The starting design was a 123-residue nanobody (VHH) modelled against an EVE domain-containing protein from Gammaproteobacteria. All structures and binding effects described here were computed, and none was measured.

Target sequence: MAVWLLKTEPGEFSIDDLAERGSDGEPWNGIRNYQARNFLREMQVGDLVLIYHSACATPGIVGLAEVIRDAYPDPDALNPESRYFDPKSHADNIRWSLIDVRFLQKYSAPLSLKAIKAEPSLGEMKLVNSSRLSVSPVTEAEYQTLCSLLHVDAMGNALD

Starting design: QVQLQESGGGLVQAGSSLRLACAATGSIGIFDFMGWYRQAPGKQRGMVAIILNTGNTYYADSVKGRFTISRDNAKNTVYLQMNSLKPEDTATYYCHAIDFGGGRYRRERGYYWGQGTQVTVSS

The predicted pose of the binder on its target:
Amino acid sequence: MAVWLLKTEPGEFSIDDLAERGSDGEPWNGIRNYQARNFLREMQVGDLVLIYHSACATPGIVGLAEVIRDAYPDPDALNPESRYFDPKSHADNIRWSLIDVRFLQKYSAPLSLKAIKAEPSLGEMKLVNSSRLSVSPVTEAEYQTLCSLLHVDAMGNALD
Amino acid sequence: QVQLQESGGGLVQAGSSLRLACAATGSIGIFDFMGWYRQAPGKQRGMVAIILNTGNTYYADSVKGRFTISRDNAKNTVYLQMNSLKPEDTATYYCHAIDFGGGRYRRERGYYWGQGTQVTVSS
């Protein structure tokens, strides 16, 4: 079971919007960076996903989701009216992928980017040193540290 | 005002076939994502089959080789051909459609469900 991180602007789609999708989950499309796309293609059903709010007053990790469908072709790649249109994609070779995610938890005490940057053992996180990357892996050691800072167990349940 | 209307459910014997249809009304265009989901009593709703605007199809492992999803864009209708039906296929089958809205704001997507059609497979 691997751990990943997805960035989203809460003005466009928040952790609360994901929670409203419930068990049906959300097709997480619109990824147009090759490294991020390659990470999507490594994901497996059951992998954990940290949800990060970007481009807002207090950027940070706000919740936990899980992968419920492995990578498949992004239909917006072929749609000329989409901002995610890719004229180099064709019906027999769609260059971009998406996965589906399902809400697990919203953290009662979100972990701000400021707090993450203040933690020396998280200094090599892709979130910290590759800030334009909207899909990134999280190592087991990084996840353990994040869970400690969030005061949660590995499944996102609050620790007393 | 988008509405999805399922039809074609019923009570059949194991080994039989059924074809479900889902007609969409009130939509200006073709949905990016259409599919069939099913829910047995006391269970969570689960994906059965998906068809993308690209023509790509995906199936749950339990139905691969027996079920075929297809669509007719002129009628704005999606179909599920269900062959070699088993008692464990007994469920309410729901049509689902997503309008990605061109991908601008994920919150602004249209998420639509039909009312469901019952499929009961007796041994």

Residues are numbered sequentially along each chain, without an antibody numbering scheme. The binder's CDR3 lay against a largely acidic stretch of the target between P10 and N29, anchored by binder R106, R107, R109 and Y111. CDR2 rested on target R69, Y72, P73 and I94, while framework residues R45 and W113 met target D24. Each step was made on, and compared with, the best design so far, termed the reference.

## Step 1: R104→L and Y111→F

Binder R104 had grazed target R83, and binder Y111 had rested against target R21 and E26, hydrogen bonding to the latter. The model indicated greatly impaired binding, with no reliable placement of the binder. Loss of the tyrosine hydroxyl may have contributed, although the two substitutions were not separated.

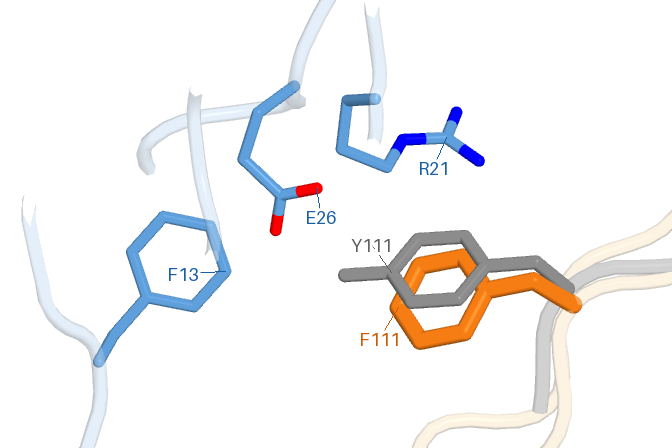
Y111→F overlaid on the reference pose, with the old side chain in gray, the new one in orange and target F13, R21 and E26 in blue. Each close-up shows one of several predicted models, with close polar atoms joined by dashes; a bond that most other predictions lack is treated as absent in the text.

## Step 2: R107→G and Y111→I

Binder R107 had formed a salt bridge with target D17 and hydrogen bonds to the backbone of target P10, G11 and E12; binder Y111 had engaged target R21 and E26. With both replaced, the binder was predicted to fall far short of the reference. No dependable pose emerged, plausibly because two polar anchors disappeared together.

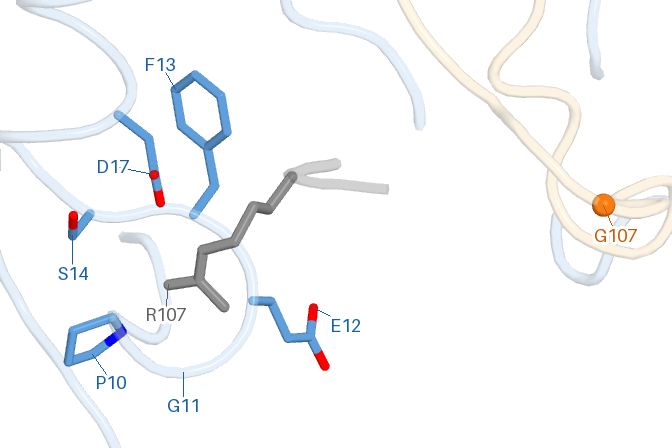
R107→G overlaid on the reference pose, beside target P10 to S14 and D17.

## Step 3: R107→D

This substitution reversed the charge of the binder residue paired with target D17. Following it, the binder was expected to bind much more weakly, and its position was unresolved. Aspartate would probably be repelled by target E12 and D17, and its side chain cannot donate hydrogen bonds to backbone carbonyls.

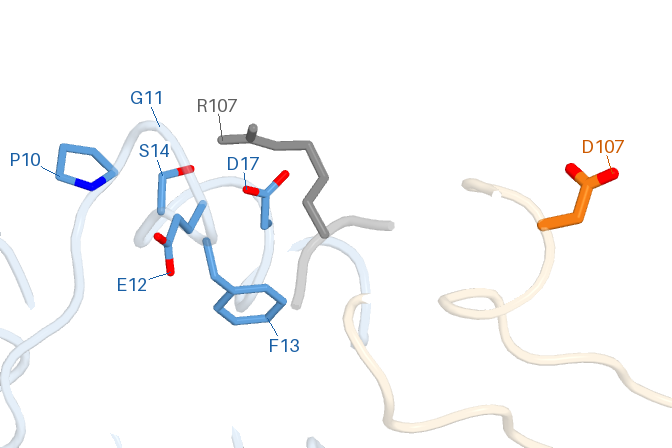
R107→D overlaid on the reference pose, near target G11, E12 and D17.

## Step 4: L52→F and N56→R

In CDR2, L52 had leaned on target Y72, while binder N56 had only brushed target P73 and I94. Computed binding was severely impaired, and no trustworthy arrangement was found. Two larger side chains may have crowded this part of the interface.

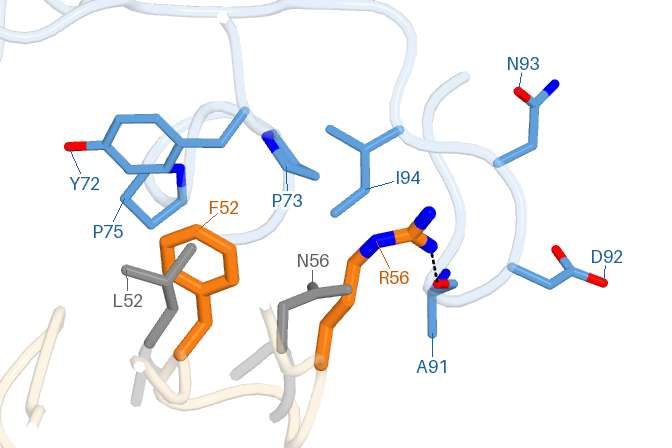
L52→F and N56→R among target Y72, P73, P75 and A91 to I94.

## Step 5: G103→F and R107→G

Binder G103 had made marginal contact with target S82 and R83, whereas binder R107 had held target D17 and the loop around G11. The variant substantially underperformed the reference in the prediction and lacked a credible pose. Removing the basic side chain was again a likely cause, though the added phenylalanine could also have interfered.

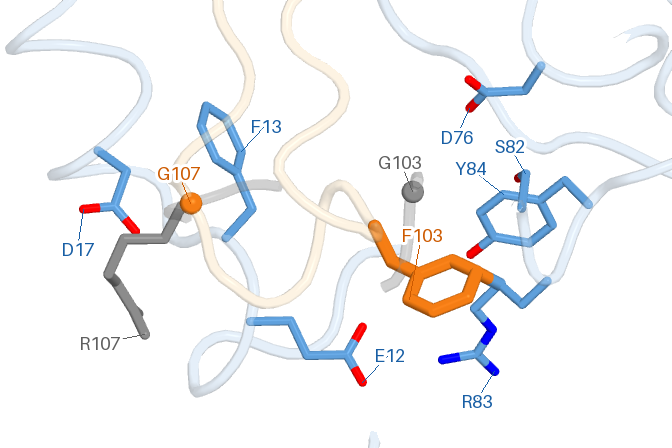
R107→G and G103→F with target E12, F13, D17, D76 and S82 to Y84.

## Step 6: G103→T and Y105→N

Binder G103 had skimmed target S82 and R83, and binder Y105 had lain against target E12. After these substitutions, modelled binding was weaker. Binder N105 still met target E12, and binder T103 lightly touched target R83. Such similar contacts offered little explanation for the decline.

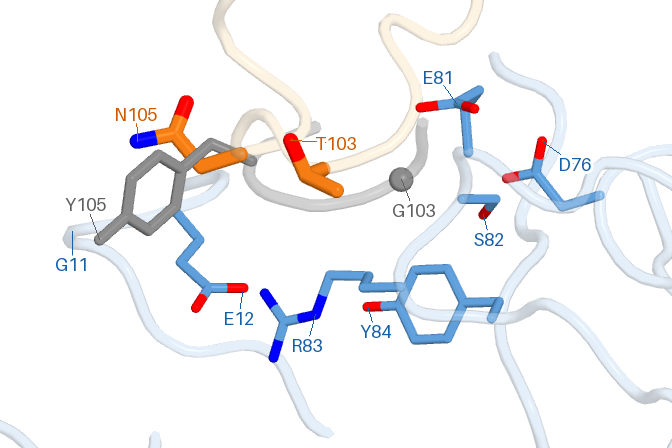
Y105→N and G103→T near target G11, E12, D76 and E81 to Y84.

## Step 7: Y58→F and R107→K

Binder Y58 had contacted target Y72 and P73, and binder R107 had bridged to target D17 while bonding to the neighboring loop. The model returned improved binding, and this variant became the reference.

Binder F58 now lay against target R69 and Y72. Binder K107 kept hydrogen bonds to the backbone of target G11 and E12 and touched F13 and D17, but lost the salt bridge and the bond to target P10. Elsewhere, binder N56 settled onto target P73, while binder M47 and I50 left target R69. Lysine presumably preserved a charge suited to this acidic region, but neither substitution could be credited alone.

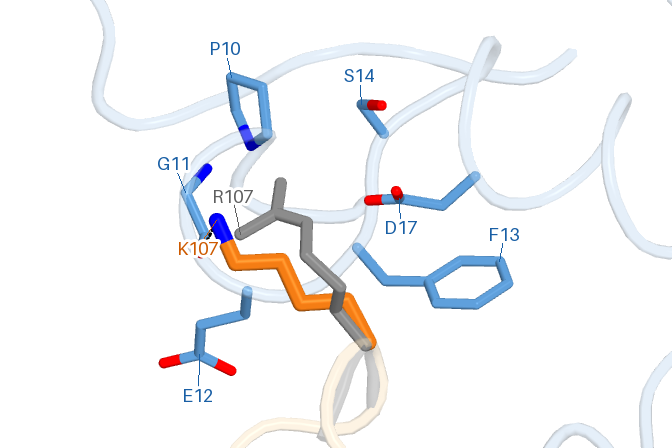
R107→K beside target P10 to S14 and D17.

## Step 8: L52→F

Binder L52, which had rested on target Y72, was now replaced on its own. With phenylalanine in place, the binder was computed to perform far below the reference. The ring met target P73 and P75 instead of Y72. Binder F33 lost target P27, and binder T54 lost target P75 and I94, while binder Y37 reached target R69 and binder N56 hydrogen bonded to the backbone of target A91. The larger residue appeared to force a less favorable seating.

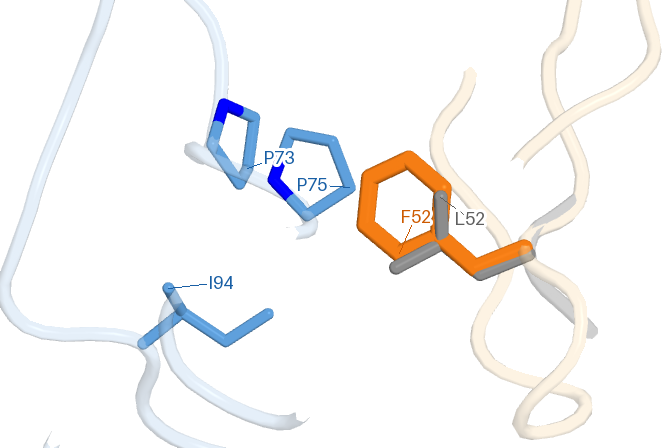
L52→F with target P73, P75 and I94, the earlier binder overlaid on the new pose.

## Step 9: R109→G and Y111→H

Binder R109 had formed a salt bridge with target E26 and hydrogen bonds to target N29 and the P27 backbone; binder Y111 had also bonded to E26. Following these substitutions, predicted binding was far weaker, with no well-defined pose. Disrupting two partners of target E26 at once was a plausible cause.

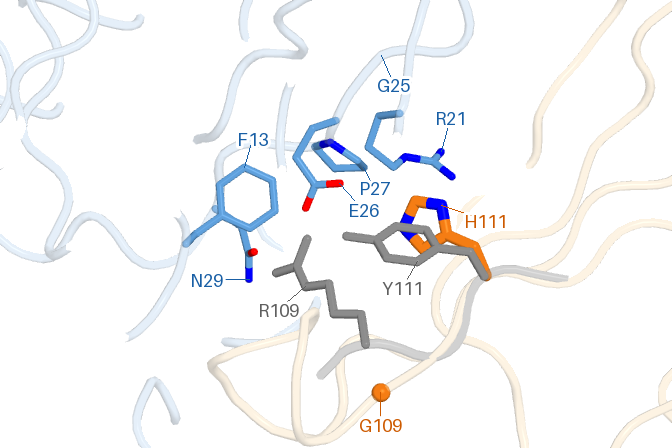
Y111→H and R109→G overlaid on the reference pose, near target R21, E26, P27 and N29.

## Step 10: R104→V

Binder R104 had no persistent target contact in the reference. Modelling of the substitution showed markedly impaired binding. Valine likewise made no lasting contact, but the binder shifted position. Direct contacts did not explain the loss; an effect on CDR3 shape or overall charge was possible, and might also have applied in step 1.

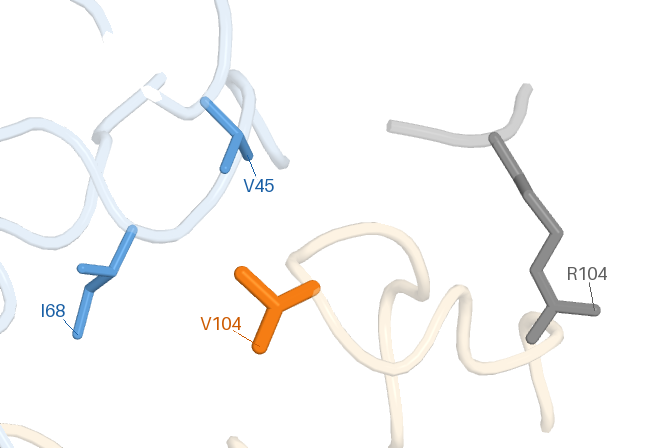
R104→V with target V45 and I68, the earlier binder overlaid on the new pose.

## Step 11: I98→R and R106→I

Binder I98 had sat against target P27. Binder R106 had nestled among target F13, E26 and W28, forming a salt bridge with E26 and hydrogen bonds to P27 and N29. The variant was predicted to trail the reference by a wide margin and could not be placed reliably. Isoleucine cannot reproduce the polar network of R106, and arginine may have fitted poorly against the target proline.

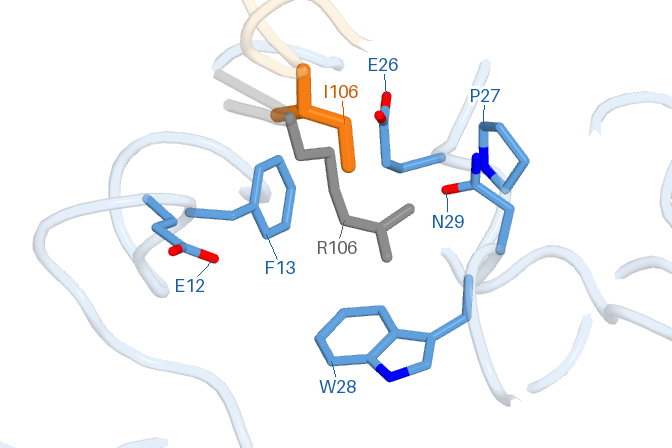
R106→I among target E12, F13 and E26 to N29.

## Step 12: F33→W and T54→D

Binder F33, in CDR1, had contacted target P27, and binder T54 had contacted target P75 and I94. The resulting binder was expected to bind much less strongly. Its W33 retained target P27 and added a hydrogen bond to target Y72, but its D54 only grazed target P73 and I94. Binder D32 gained target P75, binder N56 left target P73, and binder R106 lost its salt bridge. A charge beside nonpolar residues, the bulkier indole, or both may have outweighed the new bond.

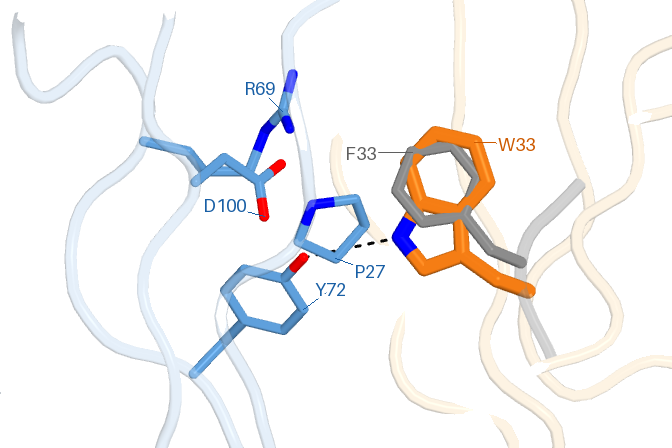
F33→W with target P27, R69, Y72 and D100.

## Step 13: F33→L and G103→M

Binder F33 had rested on target P27, and binder G103 had lightly touched target S82 and R83. Computed binding was essentially unaltered, and the reference was retained. Binder L33 merely brushed target Y72, whereas binder M103 lay against target R83; binder I50 replaced F58 at target R69. A loss at one position may have offset a gain at the other.

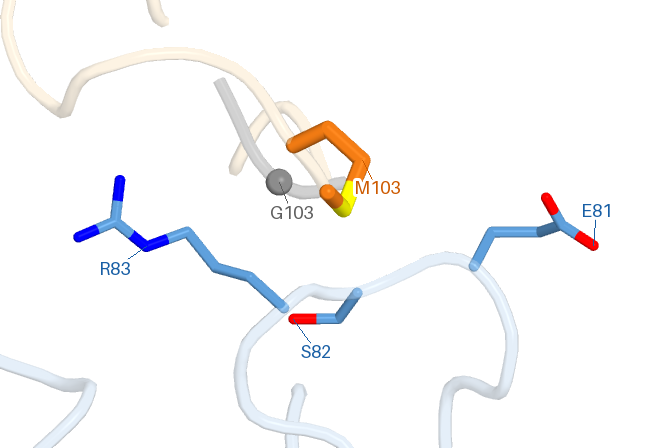
G103→M beside target E81, S82 and R83.

## Step 14: F31→L and N56→V

Binder F31, in CDR1, had made no sustained target contact, while binder N56 had touched target P73. With both substitutions, the binder outperformed the reference in the model and replaced it. Neither new residue held a consistent contact. Binder F100 gained target L98 and binder T54 lost target I94, so the benefit may have been indirect, but the contacts did not establish its source.

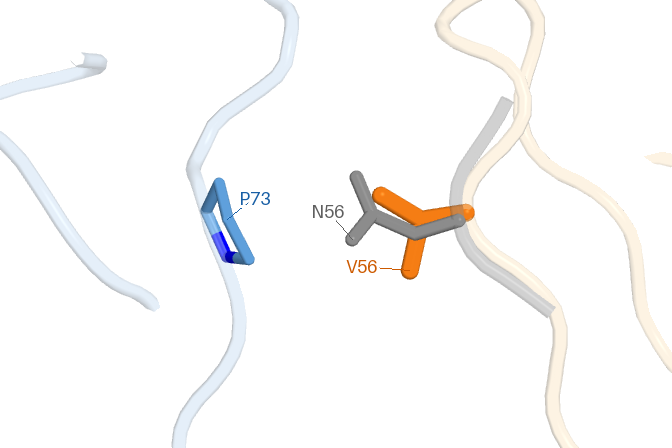
N56→V near target P73.

## Step 15: L52→V

Binder L52, still against target Y72, was shortened to valine. Following this substitution, the binder was predicted to bind more strongly, and the change was kept. V52 contacted both target Y72 and P75, while binder I50 regained target R69 and binder T54 regained target I94. Together with step 8, this suggested that a compact side chain let CDR2 settle more closely.

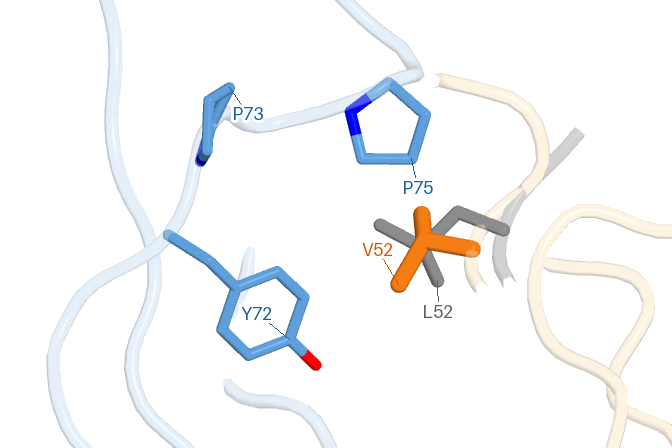
L52→V with target Y72, P73 and P75.

## Final design and target preferences

The best design carried F31→L, L52→V, N56→V, Y58→F and R107→K. Its predicted binding was far better than that of the starting design, and its interface, in which binder V56 now touched target P73, was modelled with confidence.

Final design: QVQLQESGGGLVQAGSSLRLACAATGSIGILDFMGWYRQAPGKQRGMVAIIVNTGVTFYADSVKGRFTISRDNAKNTVYLQMNSLKPEDTATYYCHAIDFGGGRYRKERGYYWGQGTQVTVSS

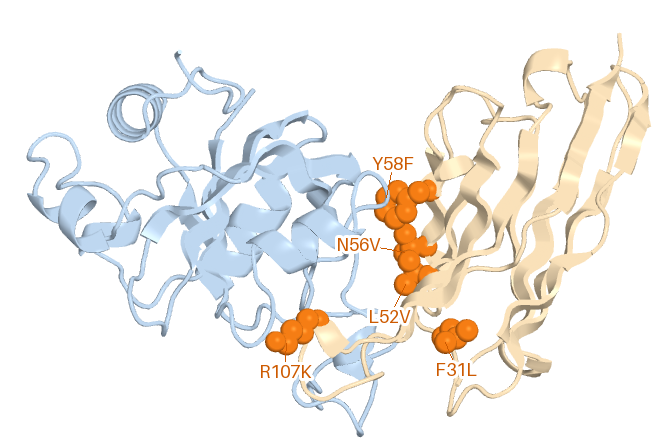
The final complex, with the target in pale blue, the binder in pale orange and side chains differing from the start as orange spheres.

The predictions favored a basic, hydrogen-bonding CDR3: arginines at binder 106 and 109 facing target E26 to N29, a positive residue at binder 107 facing target G11 to D17, and tyrosine at binder 111 bonding to target E26. Positions 106, 109 and 111 were changed only in pairs, so their individual importance remained an inference. Binder F33, I98 and F100 supplied nonpolar cover for target P27, and binder R45 and W113 held target D24. Against target Y72 and P75, the model preferred a small hydrophobic residue at binder 52, accompanied by uncharged residues at 54, 56 and 58. It disfavored aspartate at binder 107, phenylalanine at 52 and valine in place of R104, as well as every combination that removed the polar anchors of CDR3.